The target is a DUF5753 domain-containing protein from Saccharopolyspora kobensis.

Target sequence: MRPMLVPGLLQTRGYTRALLPKLGVQADQIERYVNVRQVRQGILTQSDPVELIAYFDEAAFARSVGGPSVMAEQLRHLASAAERANITPRVIPFSAGAHTAMSGGFSVIEFIRDSPVAHVEQRHSGAFLSEKEDVQPFLDAIEILDEVALNQDDSLEVIESYVAKHESQE

Starting minibinder: QAFFVEVIKLPGRLPIEKIKDFFKKFEKAREEAAENADPDDADDLAAEAEQEFIEELAEMAAEEAQQ

The predicted pose of the binder on its target:
């Protein structure tokens, strides 16, 4: 079971701290990993920030990583981060059904003056793909996600509904 | 099973050599992490290492764009 359902660039300290023991990180190293991850998030708030678009399966919000309080804080942070123009969370609603390439998560990294690369998780391994023929299926999958995912405003409404659900369980 | 997909758009361009070096470091780190993990934990450790690598790559590209 994969416990990471929120991109590292969008994780709160509390969420990261709850996650790392499940990944086998020793107790005396946890705060170091948490601090490094937080510092790296500065790339989202600097003067020429990276742009991040994150598509979430709605089921990701129902799982209470670290308990209701930690998860509610994580979802509140996600909603707050989306106030920035360079951060766009998109929710894939349950109503979209079990269509198409729901085989797992992946990342695409786009460059201004170079071809994109993709990273896909495989069982007991992962792969960075940079050949056009290898990357194109993931670009095609993103076009599908753009069609089926809620727009930003509707996605925020769903995120806020899960904040309320977790807060009610505190 | 729940998932996320991320698209990260970098403001600069990374030299191809740095990208190749990152792939080599990433593959080596994954192999080392997987050698000593319980099979159930190996995928989670790989995912964590992968996220850290993606974050590092994004940080380097952003720093290059500031030049």
């Amino acid at each position: 079971m994969r416990p990471m359902l929120v991109p590292g660039l969008l994780q709160t300290r509390g969420y990261t701290r709850a996650l790392l023991p499940k990944l086998g990180v020793q107790a005396d190293q946890i705060e170091r990993y948490v601090n490094v991850r937080q510092v790296r998030q500065g790339i989202l708030t600097q003067s020429d920030p990276v742009e991040l678009i994150a598509y979430f399966d709605e089921a990701a919000f129902a799982r209470s990583v670290g308990g209701p309080s930690v998860m509610a804080e994580q979802l509140r942070h996600l909603a707050s981060a989306a106030e920035r123009a360079n951060i766009t969370p998109r929710v894939i609603p349950f109503s979209a059904g079990a269509h198409t390439a729901m085989s797992g998560g992946f990342s695409v990294i786009e460059f201004i003056r170079d071809s994109p690369v993709a990273h896909v998780e495989q069982r007991h391994s992962g792969a960075f793909l940079s050949e056009k023929e290898d990357v194109q299926p993931f670009l095609d999958a993103i076009e599908i996600l753009d069609e089926v995912a809620l727009n930003q405003d509707d996605s925020l409404e769903v995120i806020e509904s899960y904040v309320a659900k977790h807060e009610s369980q505190e | 099973q729940a998932f996320f997909v991320e698209v990260i758009k970098l403001p600069g361009r990374l030299p191809i050599e740095k990208i190749k070096d990152f792939f080599k470091k990433f593959e080596k780190a994954r192999e080392e992490a997987a050698e000593n993990a319980d099979p159930d934990d190996a995928d989670d450790l790989a995912a964590e290492a992968e996220q850290e690598f993606i974050e590092e790559l994004a940080e380097m590209a952003a720093e290059e764009a500031q030049q």

All structures and outcomes here are computer predictions, and none has been confirmed by experiment.

Problem: In the binder's second helix, Ala42 has no lasting target contact, while Asp44 rests against target Leu23. What does Ala42→Lys + Asp44→Glu do?

Solution: By the model, binding is about as likely as before. Glu44 keeps target Leu23 and adds Pro3, while Lys42 finds no steady partner. The starting design remains the parent sequence, the best so far, on which the next step builds.

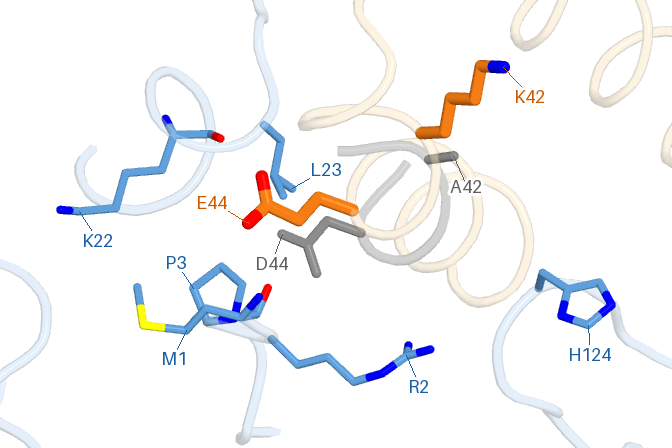
Asp44→Glu + Ala42→Lys near target Pro3, Lys22 and Leu23, with old side chains gray, new ones orange and target residues blue. In every panel, a dashed line is a polar contact in that particular model; the discussion ignores those that don't recur across predictions.

Problem: Two binder loop residues touch the target, Ala2 at Leu5, Ala59 and Ala60, and Leu14 at Phe111. How does Ala2→Tyr + Leu14→His fare?

Solution: The variant is less likely to bind, by the model, which cannot place it reliably. Tyrosine may crowd its site, or polar histidine may suit the target's phenylalanine less than leucine does.

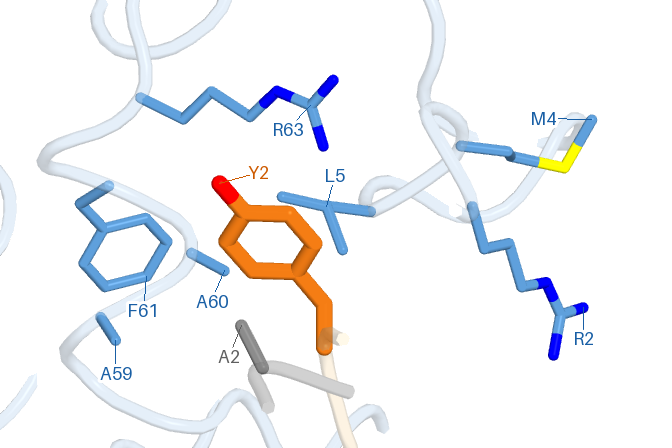
Ala2→Tyr, overlaid on the parent's pose, near target Leu5, Ala59 and Ala60.

Problem: Binder Phe26, in the first helix, lies against target Phe128, and Gln66, at the end of the second, grazes target Gln46. What follows from Phe26→Trp + Gln66→Arg?

Solution: The predicted chance of binding hardly moves, so neither is kept. Trp26 meets target Gly126 in place of Phe128, and Arg66 hydrogen-bonds to target Gln46. A gain and a loss may cancel.

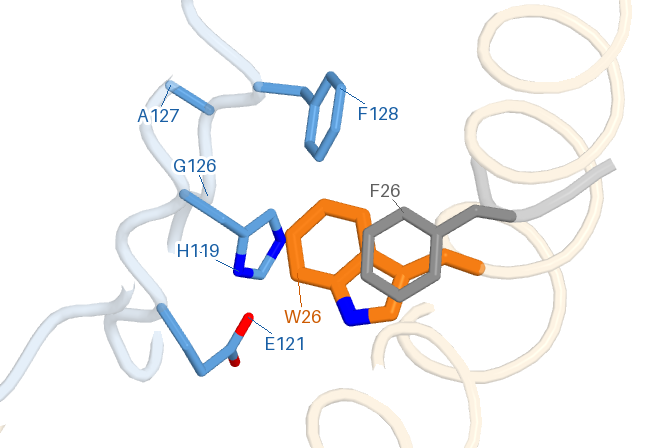
Phe26→Trp beside target Gly126 and Phe128.

Problem: Val5, in the binder's strand, pairs its backbone with target Tyr55 and nestles among Tyr55, Phe106 and Leu145. Binder Glu48, in the second helix, touches target Leu23 and forms a salt bridge with Arg37. What about Val5→Lys + Glu48→Leu?

Solution: The model makes binding less likely and gives no dependable arrangement. Either substitution could be responsible, since one puts a charge into a hydrophobic site and the other removes a salt bridge partner.

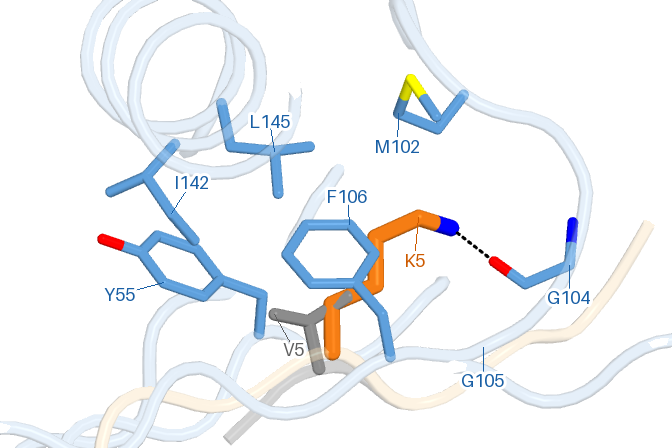
Val5→Lys among target Tyr55, Phe106 and Leu145.

Problem: Binder Phe23, in the first helix, contacts target Phe128. Gln51, in the second, touches target Met4 and hydrogen-bonds to the Gly8 backbone. What is the effect of Phe23→Ile + Gln51→Glu?

Solution: Binding is predicted to be about equally likely, and the parent sequence stays. Both new residues retain those contacts, which may explain the tolerance, although binder Glu48 loses its bridge to target Arg37.

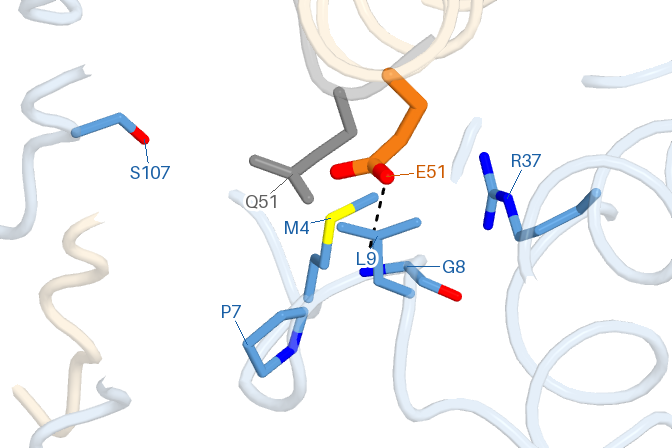
Gln51→Glu near target Met4, Gly8 and Arg37.

Problem: In the binder's strand, Phe4 covers target Met4 through Pro7. Val7 pairs with the backbone of target Ile53 and touches Glu110 and Ile142. How does Phe4→Val + Val7→Arg compare?

Solution: This design is more likely to bind, by the model, and becomes the parent sequence. Val4 contacts target Met4, Pro7 and Phe56. Arg7 keeps the backbone pairing, lies along target Ile53 and Ile142, and forms salt bridges with Glu110 and Asp146. Arginine's long hydrocarbon stem and charged tip plausibly suit this mixed surface, though Val4 may share the credit.

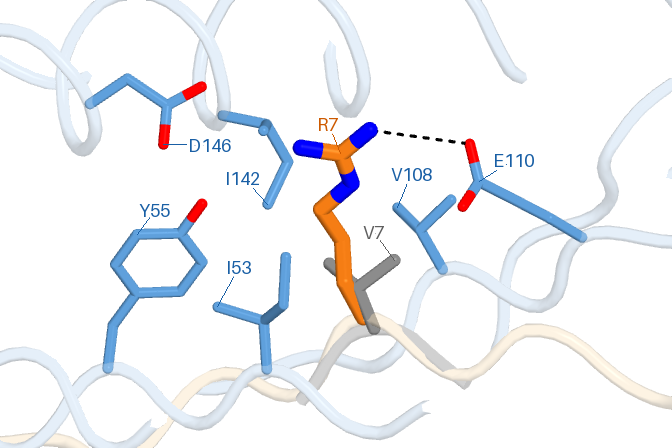
Val7→Arg with target Ile53, Glu110, Ile142 and Asp146.

Problem: In the binder's second helix, Glu52 brushes target Arg37, and Phe53 sits against target His119 and Phe128. What happens with Glu52→Tyr + Phe53→Tyr?

Solution: Binding becomes far less likely in the model. Tyr52 only skims target Tyr33, Arg37 and Arg40, and Tyr53 keeps its predecessor's partners. The contacts do not explain so large a drop, though losing an acid near arginines or burying a hydroxyl might contribute.

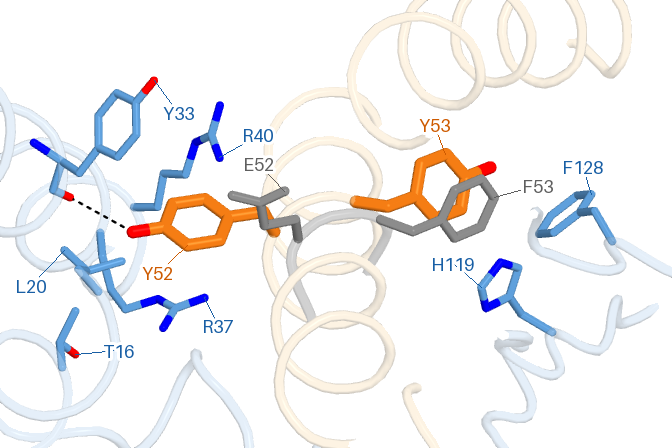
Glu52→Tyr + Phe53→Tyr with target Tyr33, Arg37, Arg40, His119 and Phe128.

Problem: On the same helix, Asp44 now forms salt bridges with target Lys22 and Arg63. Binder Glu55 bridges to target Arg37 and Arg40 and touches Gly8 and Leu9. What comes of Asp44→Glu + Glu55→Asp?

Solution: By the model, the variant is much less likely to bind. Glu44 touches target Lys22 and Leu23 but loses the bridges, and the shorter Asp55 reaches only Arg40. Both charges are conserved, so side-chain length appears to matter. When Glu44 was tolerated in the first step, Asp44 had no such bridges to lose.

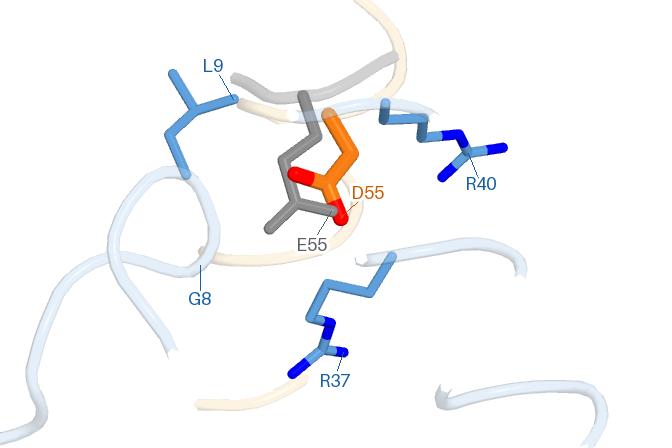
Glu55→Asp with target Gly8, Leu9, Arg37 and Arg40.

Problem: Arg30, in the binder's first helix, forms a salt bridge with target Glu121 and hydrogen-bonds to the backbone of Gln122 and Arg123. Ile54, in the second, rests on target Ser107 and Ile109. How does Arg30→Gln + Ile54→Glu turn out?

Solution: Predicted binding is far less likely, and the model settles on no trustworthy complex. Glutamine cannot supply the salt bridge, and glutamate brings charge to a largely nonpolar contact, so both are plausible causes.

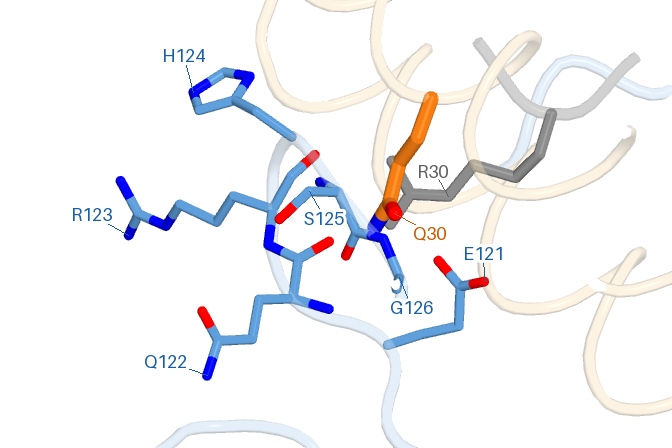
Arg30→Gln, overlaid on the parent's pose, near target Glu121, Gln122 and Arg123.

Problem: Binder strand residue Ile8 contacts target Val50 and Ile109 and pairs with the backbone of Val108 and Glu110. Ala46, in the second helix, sits against target Glu121 and Gln122. What does Ile8→Val + Ala46→Asn change?

Solution: The model rates this design far less likely to bind. Val8 keeps the backbone bonds but loses the side-chain contacts, and Asn46 only grazes target Glu121 and Arg123 through Ser125. Valine may be too short, or asparagine too large for a close fit.

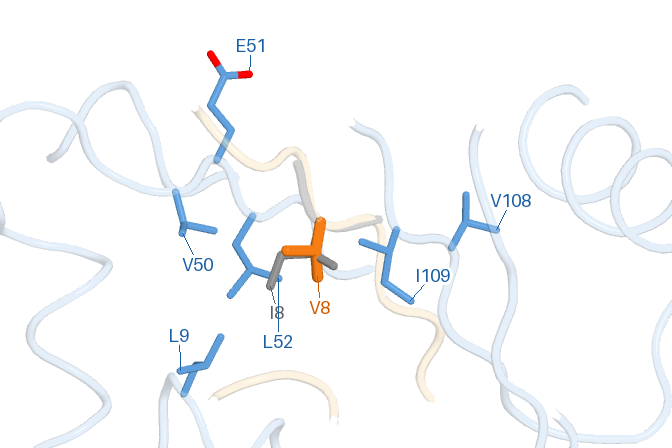
Ile8→Val near target Val50, Val108 and Ile109.

Problem: Binder Phe26 now just reaches target Glu121, while Phe53 lies against target His119 and Phe128. What is expected of Phe26→Asn + Phe53→Trp?

Solution: Binding is much less likely, by the model, and the binder's position is uncertain. Tryptophan may overfill its site, or asparagine may weaken the binder's own hydrophobic core. Both variants that enlarge Phe53 fare badly, but each carries another substitution.

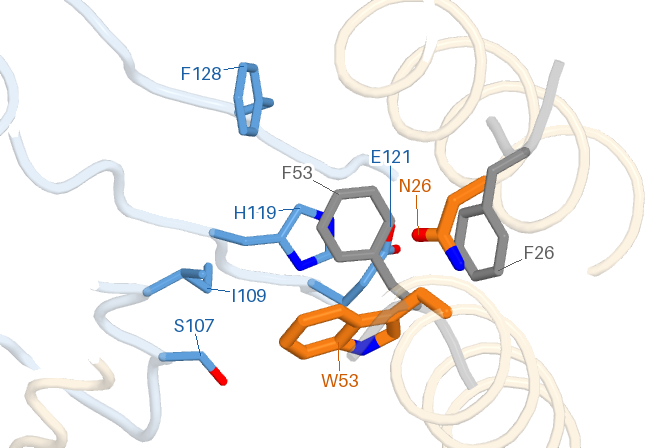
Phe53→Trp + Phe26→Asn, overlaid on the parent's pose, near target His119, Glu121 and Phe128.

Problem: Glu56, in the binder's second helix, lies against target Arg40 and forms a salt bridge with it. What does Glu56→Tyr do alone?

Solution: It leaves the design less likely to bind, by the model. Tyr56 holds no steady target contact. With only one substitution involved, the lost charge pair is the likely reason.

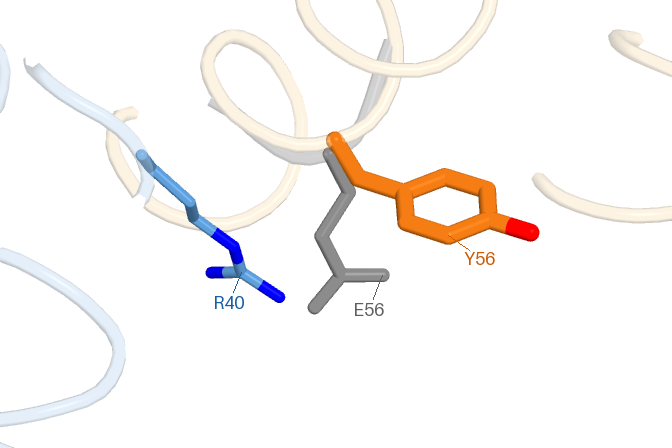
Glu56→Tyr beside target Arg40.

Problem: Binder Ala2 now touches target Met4 and Asp57, and Ala47, in the second helix, touches target Pro3 and Leu5. How does Ala2→Arg + Ala47→Val perform?

Solution: The model finds binding less likely. The new arginine lies close to the target's own Arg2, and binder Phe3 loses its backbone bond to target Asp57. Val47 keeps target Leu5 but trades Pro3 for Arg2. Charge repulsion or crowding could be responsible, and crowding would also fit the earlier Ala2→Tyr result.

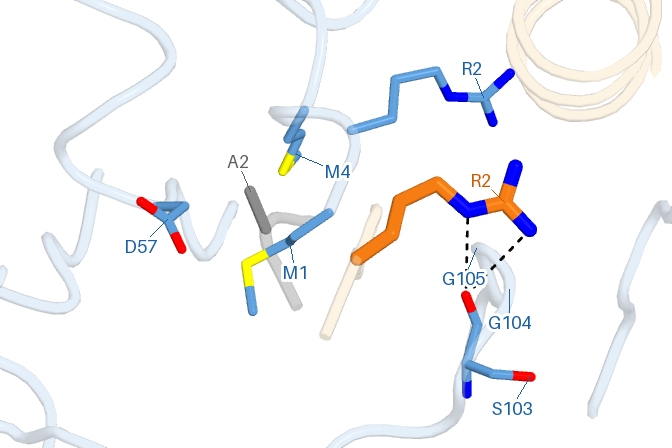
Ala2→Arg near target Arg2, Met4 and Asp57.

Problem: At the binder's N-terminus, Gln1 skims target Asp57, Ser103 and Gly104. Binder Phe23 now contacts target His119 and Gly126 through Phe128. What results from Gln1→Ser + Phe23→Ile?

Solution: By the model, binding is more likely, and this becomes the parent sequence. Ser1 brushes only target Asp57, and Ile23 keeps only Phe128, but binder Leu10 and Gly12 gain backbone bonds to target Ile112. Smaller side chains may let the binder settle differently. Ile23 brought no gain alongside Glu51 earlier, so it cannot be credited alone.

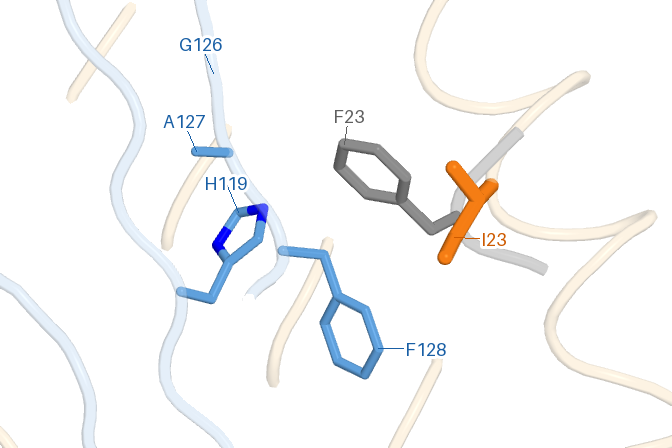
Phe23→Ile near target His119, Gly126 and Phe128.

Problem: Binder Ile54 rests on target Ser107 and Ile109, and Glu55 bridges to target Arg37 and Arg40 beside Gly8 and Leu9. Where does Ile54→Thr + Glu55→Ile lead?

Solution: The predicted likelihood of binding falls sharply. Thr54 only grazes target Ser107, and Ile55 still touches Gly8, Leu9 and Arg40 but cannot form salt bridges. Binder Ile8 also loses target Val50 and Ile109. As in the earlier steps at these positions, hydrophobic contact at 54 and a long acid at 55 seem valuable, though neither is tested alone.

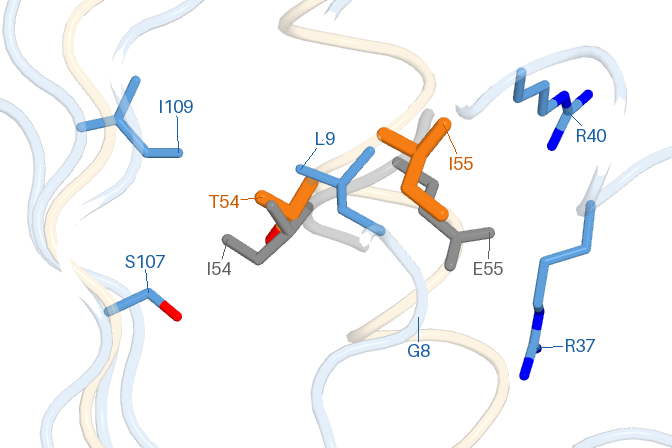
Glu55→Ile + Ile54→Thr with target Arg37, Arg40, Ser107 and Ile109.

Problem: Ala62, late in the binder's second helix, makes no consistent target contact. What does Ala62→Met do?

Solution: The design is more likely to bind, by the model, and becomes the parent sequence. Met62 lightly touches target Ile43, Gln46 and Val50. Its long, flexible side chain may cover a partly hydrophobic patch beyond alanine's reach, though such faint contacts leave that explanation tentative.

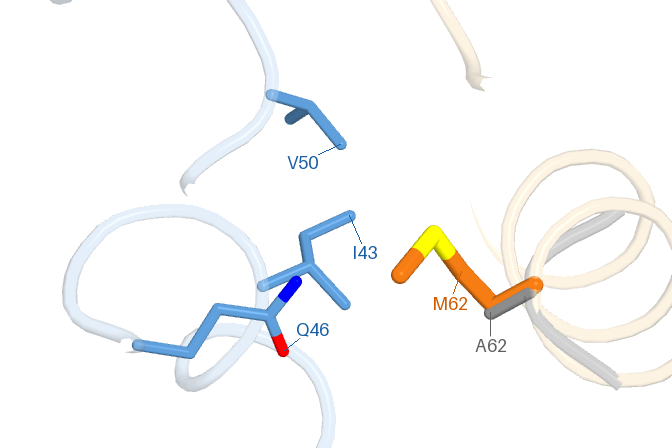
Ala62→Met near target Ile43, Gln46 and Val50.

Problem: Binder strand residue Glu6 touches target Pro7 and Leu52 and pairs with the backbone of Phe106 and Val108. What is the effect of Glu6→Gln?

Solution: The model sees binding as about equally likely, so Glu6 stays. Gln6 loses target Leu52 but keeps Pro7 and the backbone bonds, suggesting that the charge matters little here.

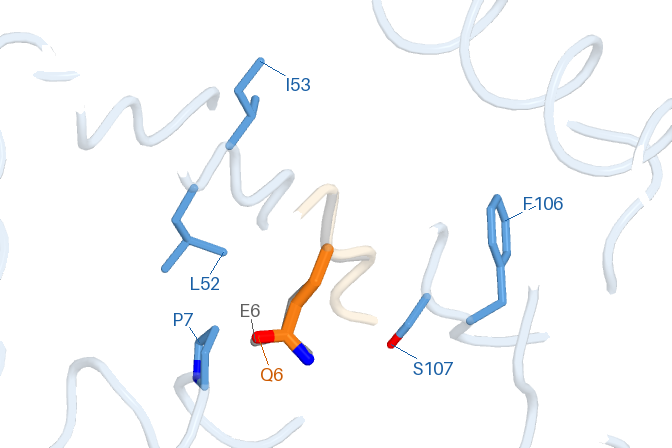
Glu6→Gln near target Pro7, Leu52 and Phe106.

The best design carries Gln1→Ser + Phe4→Val + Val7→Arg + Phe23→Ile + Ala62→Met. By the model, it is far more likely to bind than the starting design, and its interface is predicted with confidence.

Final sequence: SAFVVERIKLPGRLPIEKIKDFIKKFEKAREEAAENADPDDADDLAAEAEQEFIEELAEMAMEEAQQ

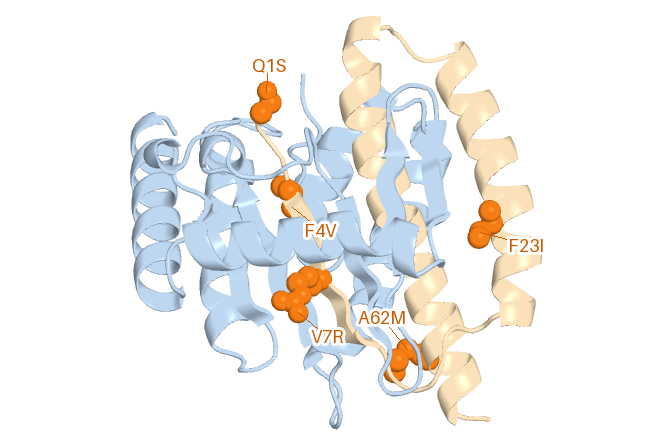
The final complex, with the target pale blue, the binder pale orange and side chains that differ from the start as orange spheres.

The predictions favor a binder strand that pairs with target backbone on both sides, along Glu51 to Asp57 and Phe106 to Ile112. That strand carries hydrophobic side chains at position 5, facing target Tyr55, Phe106 and Leu145, and at 8 and 10, facing Val50 and Ile109. Arginine at 7 reaches target Glu110 and Asp146, while position 6 accepts glutamate or glutamine.

On the helices, the favored design sets Phe53 and Ile23 against target Phe128, Ile54 against Ile109, and Met62 near Ile43 and Val50. Charges complement the target: binder Asp44 meets Lys22 and Arg63, Glu48 and Glu55 meet Arg37, Glu55 and Glu56 meet Arg40, and Arg30 meets Glu121.

The predictions argue against removing or resizing the acids in these salt bridges, putting polar or charged groups at the hydrophobic positions, shortening Ile8, and enlarging Phe53 or the alanines at 2, 46 and 47. Among these cautions, only the loss of Glu56 is tested alone, and the rest are inferred from paired substitutions.